# Substitutions in a minibinder against an archaeal TRAM domain protein

A glutamate in a short loop between two strands, with an acidic neighbor on each side, is the most distinctive residue of the site examined here. The target is a TRAM domain-containing protein from a Desulfurococcaceae archaeon, and the binder is a 63-residue helical minibinder. All structures and outcomes are computational predictions, untested by experiment.

Target sequence: MTKYRNYSDPYSVNVQRFSIYYDKNAKSKTPQVGDELTVKIVEVDEEGRGVGYYNDFKVVIPRAVLGEKVRVVVKKVEGRALHASVIERFGVSRK

Starting design: SSLEEIIIAIARSIYRAVVNIIRRLRRRNKGLGKKGKERAEKLYKALIKAANKIILRLIELLN

Computed backbone of the complex, before any changes:
Amino acid sequence: MTKYRNYSDPYSVNVQRFSIYYDKNAKSKTPQVGDELTVKIVEVDEEGRGVGYYNDFKVVIPRAVLGEKVRVVVKKVEGRALHASVIERFGVSRK
Amino acid sequence: SSLEEIIIAIARSIYRAVVNIIRRLRRRNKGLGKKGKERAEKLYKALIKAANKIILRLIELLN
């Protein structure tokens, strides 16, 4: 949930997309194509894709391995699933 | 670290091998009925879970 406002009403919708609390009219918790997320890979699916979670969304990330922390760019949004590609790798740990 | 890079490389190799096995099994299983395909999909998920357990144990070597 996001809650930052600009001084102009047309821009307040866009600002709300950056916030994570306070404003009950957070406009989107859904990442859009092109957004960057930092995600921990917590499982791998049967197609060999890494899986992490961002809020209520499952993030599917090819060529990522279990336990990896990665920065990704969203390539496609399908309902409650995001498909993303790795743009930076930070390392691997069990935690 | 170089150990971390090696473990990541091993993990990618293991996942690639397991995924290739699953892809061959899916090709062989295209003629299955609905229940047969459901049972096969459960097997594929189990194969990935086994690989995940192996990779988690390898990651423990980092800590």

## Y15D

Y15D is predicted to make binding weaker. The starting design has no reliable placement on the target, and exchanging this tyrosine in its first helix for a small, acidic aspartate does not provide one. There are thus no dependable contacts to explain the decline, and the starting design remains the running best.

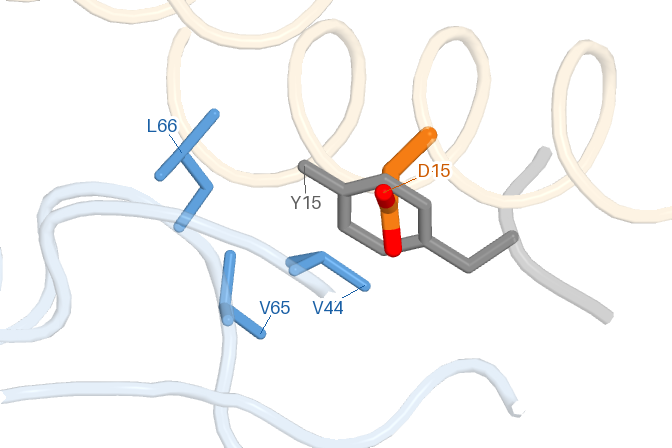
Binder substitution Y15D, with the old side chain in gray, the new one in orange and target residues V44, V65 and L66 in blue. Each close-up shows one of several predicted models, with close polar atoms joined by dashes; some don't hold up in repeat predictions, and the text doesn't count them.

## Y15Q

Following Y15Q, the modelled complex is much more stable. The binder now takes a defined position, with Q15 resting against target V44 and hydrogen bonding to the backbone of target A64 and L66. Glutamine probably has the reach and the neutral amide needed to satisfy backbone groups among these nonpolar residues, a combination that tyrosine and aspartate lack. The substitution is carried forward.

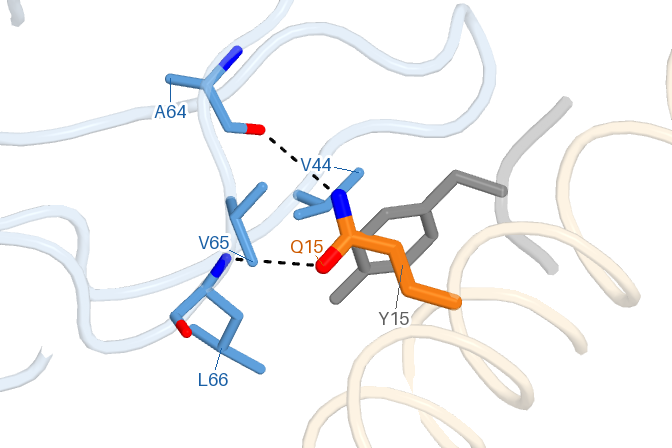
Binder substitution Y15Q with target V44, A64, V65 and L66.

## R26K

It would seem that R26K leaves predicted affinity about where it was. In the binder's first helix, arginine donates a hydrogen bond to the backbone of target E46, the loop glutamate, whereas lysine forms a salt bridge with its side chain. Binder V19 also gains contact with target E47, while binder K45 loses its packing against target E46. These exchanges may roughly cancel, and R26 is retained.

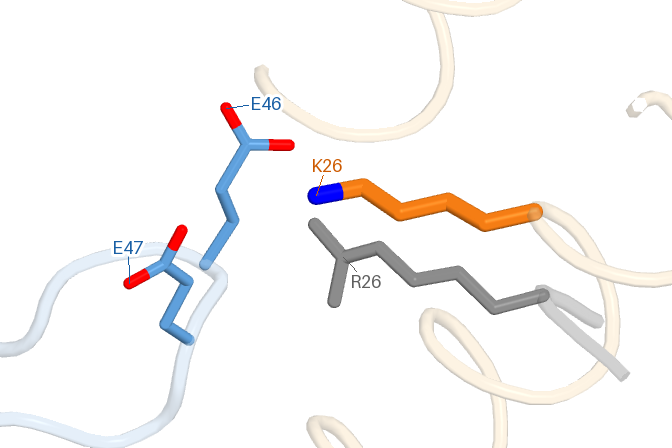
Binder substitution R26K with target E46 and E47.

## N63D

N63D is computed to be essentially neutral for binding. The binder's C-terminal asparagine only grazes target R94 and K95, while aspartate lies against R94 and forms a salt bridge with it. An ion pair at a chain end may gain too little to outweigh the loss of hydration and mobility. The variant is not kept.

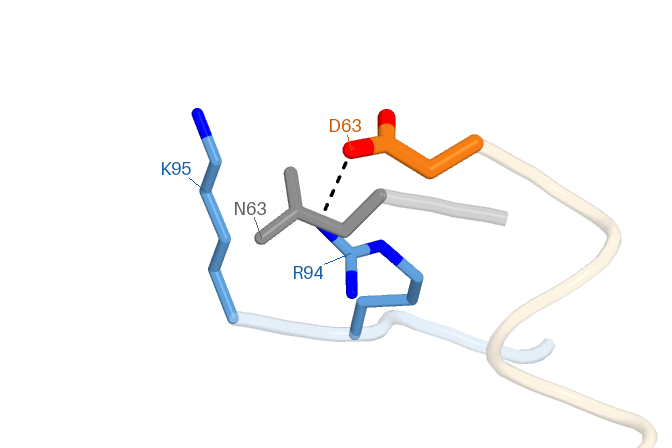
Binder substitution N63D with target R94 and K95.

## E60D

Relative to the running best, E60D does not appreciably alter the predicted association. Neither acid makes a lasting target contact from this position in the binder's second helix, so shortening the side chain at constant charge plausibly matters little. E60 stays.

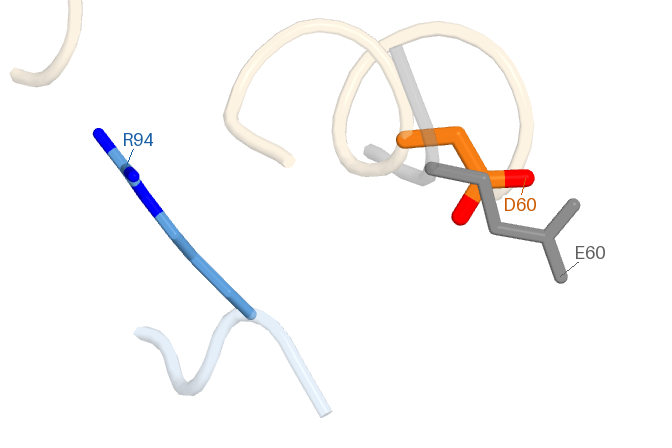
Binder substitution E60D with target R94.

## N63P

N63P appears beneficial to predicted binding. Where asparagine brushes target R94 and K95, proline brushes only R94, so direct contacts do not account for the gain. One possibility is that the proline ring restrains the end of the binder. N63P joins Y15Q in the running best.

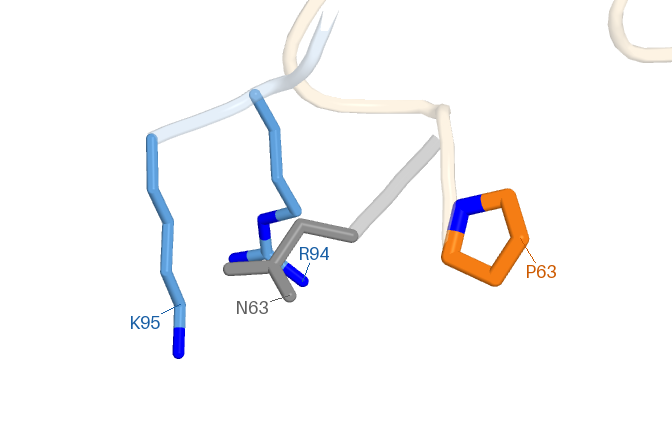
Binder substitution N63P with target R94 and K95.

## E41I

E41I makes computed binding stronger. The original glutamate, in the binder's second helix, lies close to the like charge of target E46. Isoleucine has no persistent target contact, which suggests that the benefit comes from relieving repulsion. Elsewhere, binder L62 gains a backbone hydrogen bond to target R94. The running best becomes Y15Q/E41I/N63P.

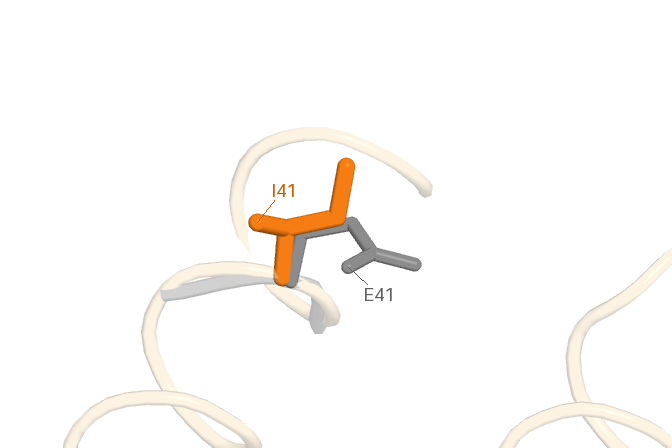
Binder substitution E41I, with the old binder laid onto the new pose and no target residue near enough to be drawn.

## P63Y

Following P63Y, the complex is predicted to be far less stable. Tyrosine packs against target R94 and hydrogen bonds to its backbone, where proline makes only slight contact, and binder E4 gains a hydrogen bond to the backbone of target V92. However, binder L62 loses both its packing against target S93 and its backbone hydrogen bond to R94, and binder R26 releases the backbone of target E46. Accommodating the large ring may shift the binder at the expense of more useful contacts. P63 is retained.

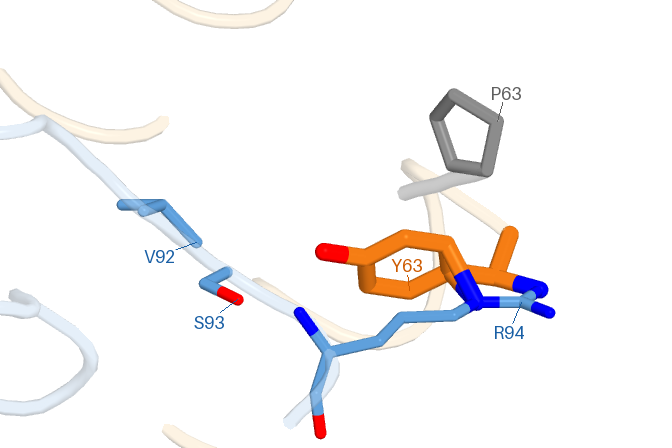
Binder substitution P63Y with target V92, S93 and R94.

## R26Y

It would seem that R26Y leaves expected affinity much lower. Arginine hydrogen bonds to the backbone of target E46, but with tyrosine the binder can no longer be placed with confidence. Given the earlier tolerance of lysine, this position probably needs a flexible, positive side chain beside the acidic loop. The variant is set aside.

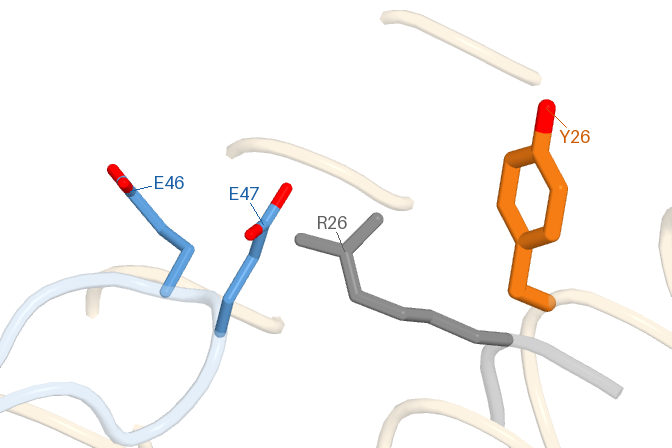
Binder substitution R26Y with target E46 and E47.

## K45L

K45L is predicted to be highly unfavorable for binding. Lysine in the binder's second helix lies against target E46, which leucine scarcely reaches. Binder R26 loses its hydrogen bond to E46, and binder N52 and L62 lose their packing against target E43 and S93, respectively. Binder R12 also approaches the like charge of target R89.

New contacts from binder E4 to the target V92 backbone and from binder V19 to target E47 do not compensate. A long, positive side chain likely suits the acidic loop better than a branched hydrocarbon, and K45 stays.

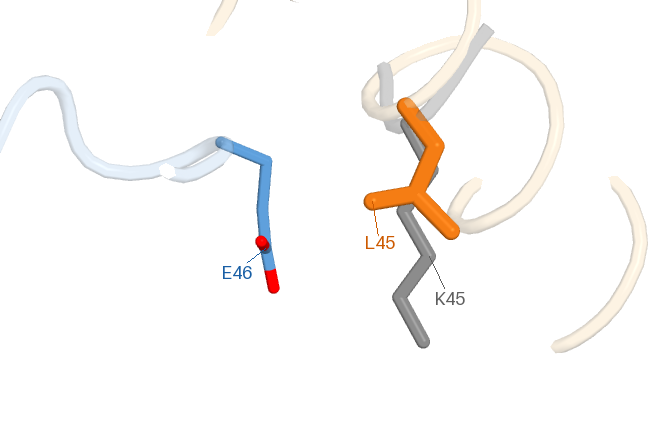
Binder substitution K45L with target E46.

## Q15K

Relative to the running best, Q15K greatly weakens the modelled association. Glutamine contacts target V44 and the backbone of A64 and L66, whereas the lysine variant has no reliable binding position. Lysine cannot accept hydrogen bonds as an amide does, and its charge may be costly to bury. Together with the tyrosine and aspartate results, this suggests a specific fit for glutamine, which is retained.

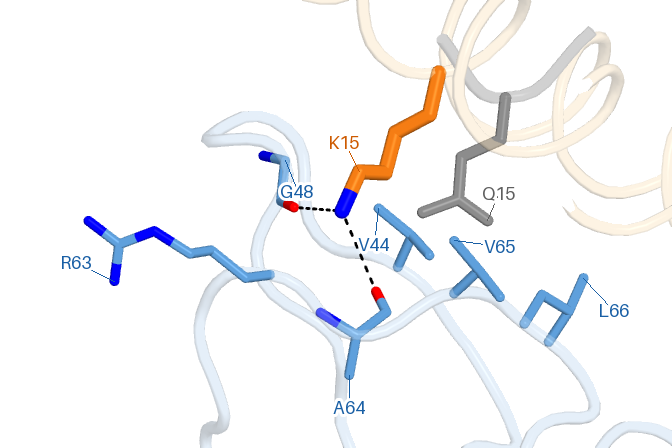
Binder substitution Q15K with target V44, G48, R63, A64, V65 and L66.

## K49M

K49M appears strongly detrimental to computed binding. Neither residue holds a steady target contact from this position in the second helix, although binder R26 loses its hydrogen bond to the target E46 backbone. Less positive charge could reduce attraction to the acidic site, but the contacts alone do not explain so large a decline. The running best keeps K49.

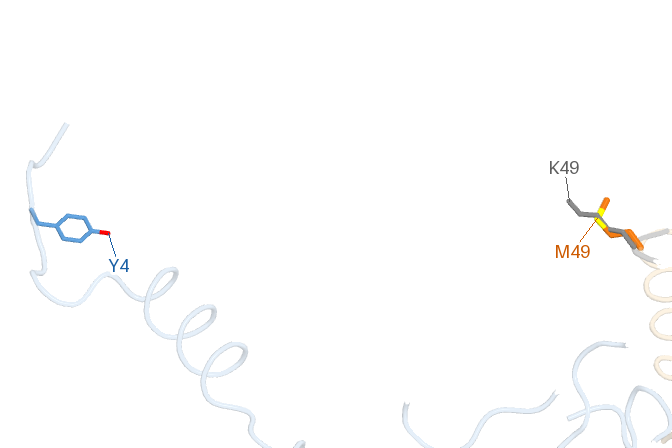
Binder substitution K49M with target Y4.

## L62G

L62G is expected to make binding much weaker. In the binder's C-terminal loop, leucine sits against target V92 and S93 and forms a backbone hydrogen bond to target R94. Glycine retains only a glancing contact with R94. Removing the side chain probably both costs packing and loosens the backbone, and L62 is kept.

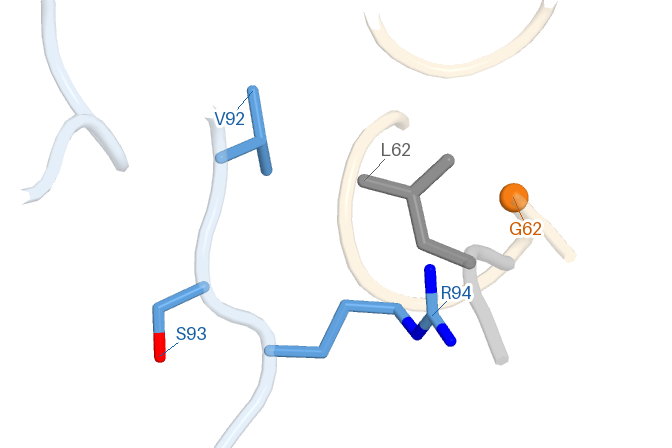
Binder substitution L62G with target V92, S93 and R94.

## E4S

Following E4S, the predicted complex is more stable. Neither side chain, near the start of the binder's first helix, engages the target consistently, and binder L62 even loses its packing against target V92. The contacts therefore offer no explanation, although shedding a negative charge may help against an acidic site. E4S is carried forward.

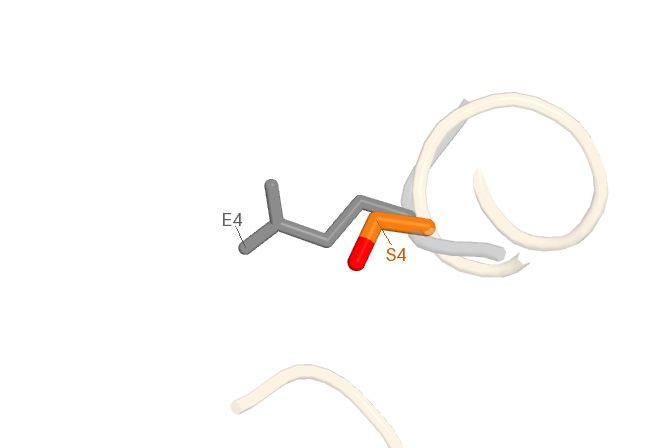
Binder substitution E4S, with no target residue near enough to be drawn.

## I41Y

It would seem that I41Y leaves computed affinity roughly unchanged. Unlike isoleucine, tyrosine reaches target E46, packing against it and forming a hydrogen bond. In exchange, binder R26 and Y44 lose their contacts with that same glutamate, so the new interactions may simply replace the old. Both uncharged residues avoid the repulsion inferred for the original binder E41. I41 stays.

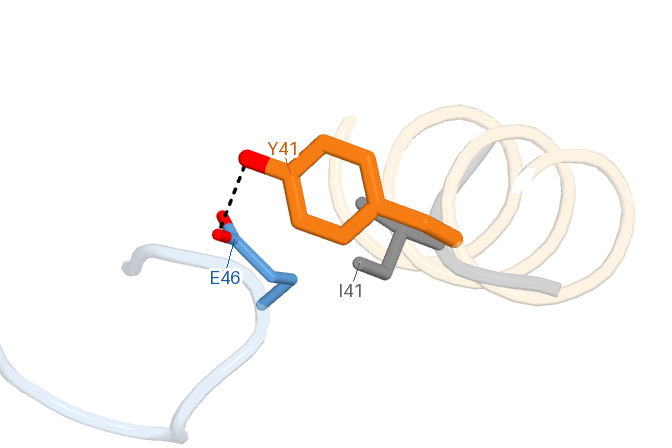
Binder substitution I41Y with target E46.

## G33S

G33S is modelled as approximately neutral for binding. The position lies in the loop joining the binder's helices, and neither residue maintains contact with the target. The loop apparently accommodates a small side chain without benefit, and G33 is retained.

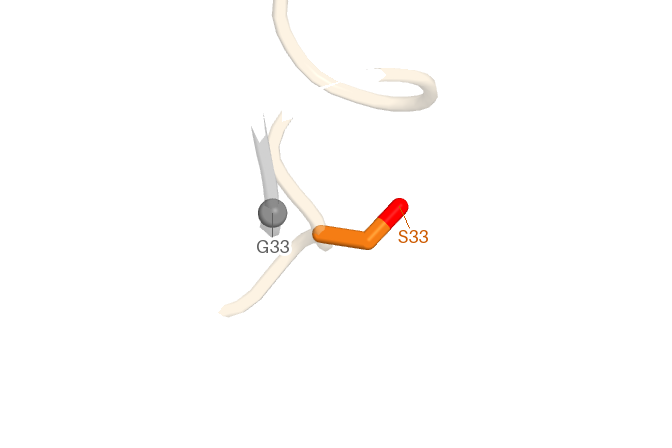
Binder substitution G33S, with no target residue near enough to be drawn.

## R26Y

Relative to the running best, which now includes E4S, R26Y again sharply weakens the predicted association. Arginine's hydrogen bond to the target E46 backbone gives way to a complex with no dependable arrangement. The repeat supports the inference that a neutral aromatic ring cannot stand in for a flexible cation here, and R26 stays.

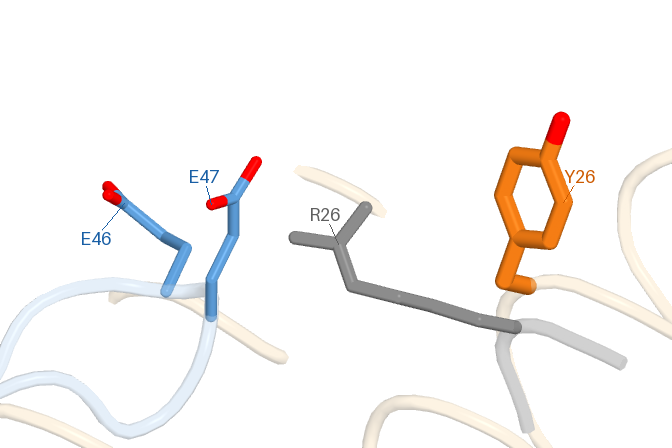
Binder substitution R26Y with target E46 and E47.

## E4S/Y15Q/E41I/N63P

The best design overall carries E4S/Y15Q/E41I/N63P. It is predicted to bind far better than the starting design, and its interface is modelled with confidence.

Final design: SSLSEIIIAIARSIQRAVVNIIRRLRRRNKGLGKKGKERAIKLYKALIKAANKIILRLIELLP

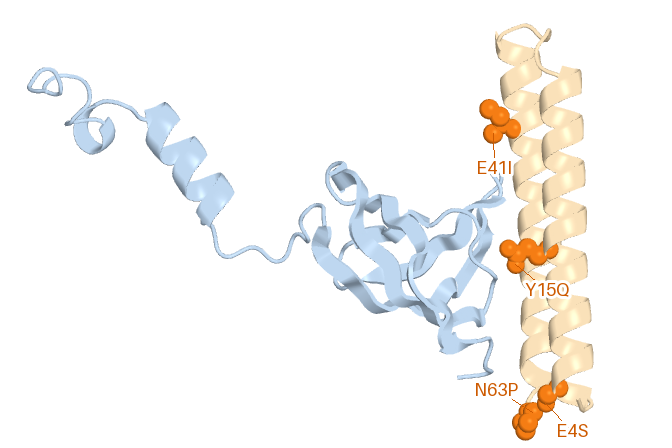
The whole final complex, with the target in pale blue, the binder in pale orange and the side chains that differ from the start as orange spheres.

## What the target wants from a binder

The predictions favor glutamine at binder position 15, where it meets target V44 and hydrogen bonds to the backbone of A64 and L66. Around target E46, they favor long, positive side chains: arginine or lysine at binder position 26 and lysine at 45, with an uncharged residue at 41. At the binder's C terminus, they favor leucine at 62, against target S93, followed by proline. Binder S4 and K49 are also preferred, despite having no steady target contact.

The rest of the modelled interface comes from positions that are not varied here. Binder I8 and I59 pack against target V92, binder I55 and L56 against target L66, and binder I48 against target V44, D45 and E46. Binder R12, V19 and Y44 meet target V65, G48 and E46, respectively. Binder N52 contacts target E43 and L66 and hydrogen bonds to the V44 backbone.

The predictions disfavor tyrosine, aspartate or lysine at binder position 15, tyrosine at 26 or 63, glutamate at 41, glycine at 62, and the nonpolar replacements tried at 45 and 49. Overall, they favor a binder that combines nonpolar packing with hydrogen bonds to the target backbone, keeps negative charge away from the acidic loop, and does not buy new contacts at the cost of established ones.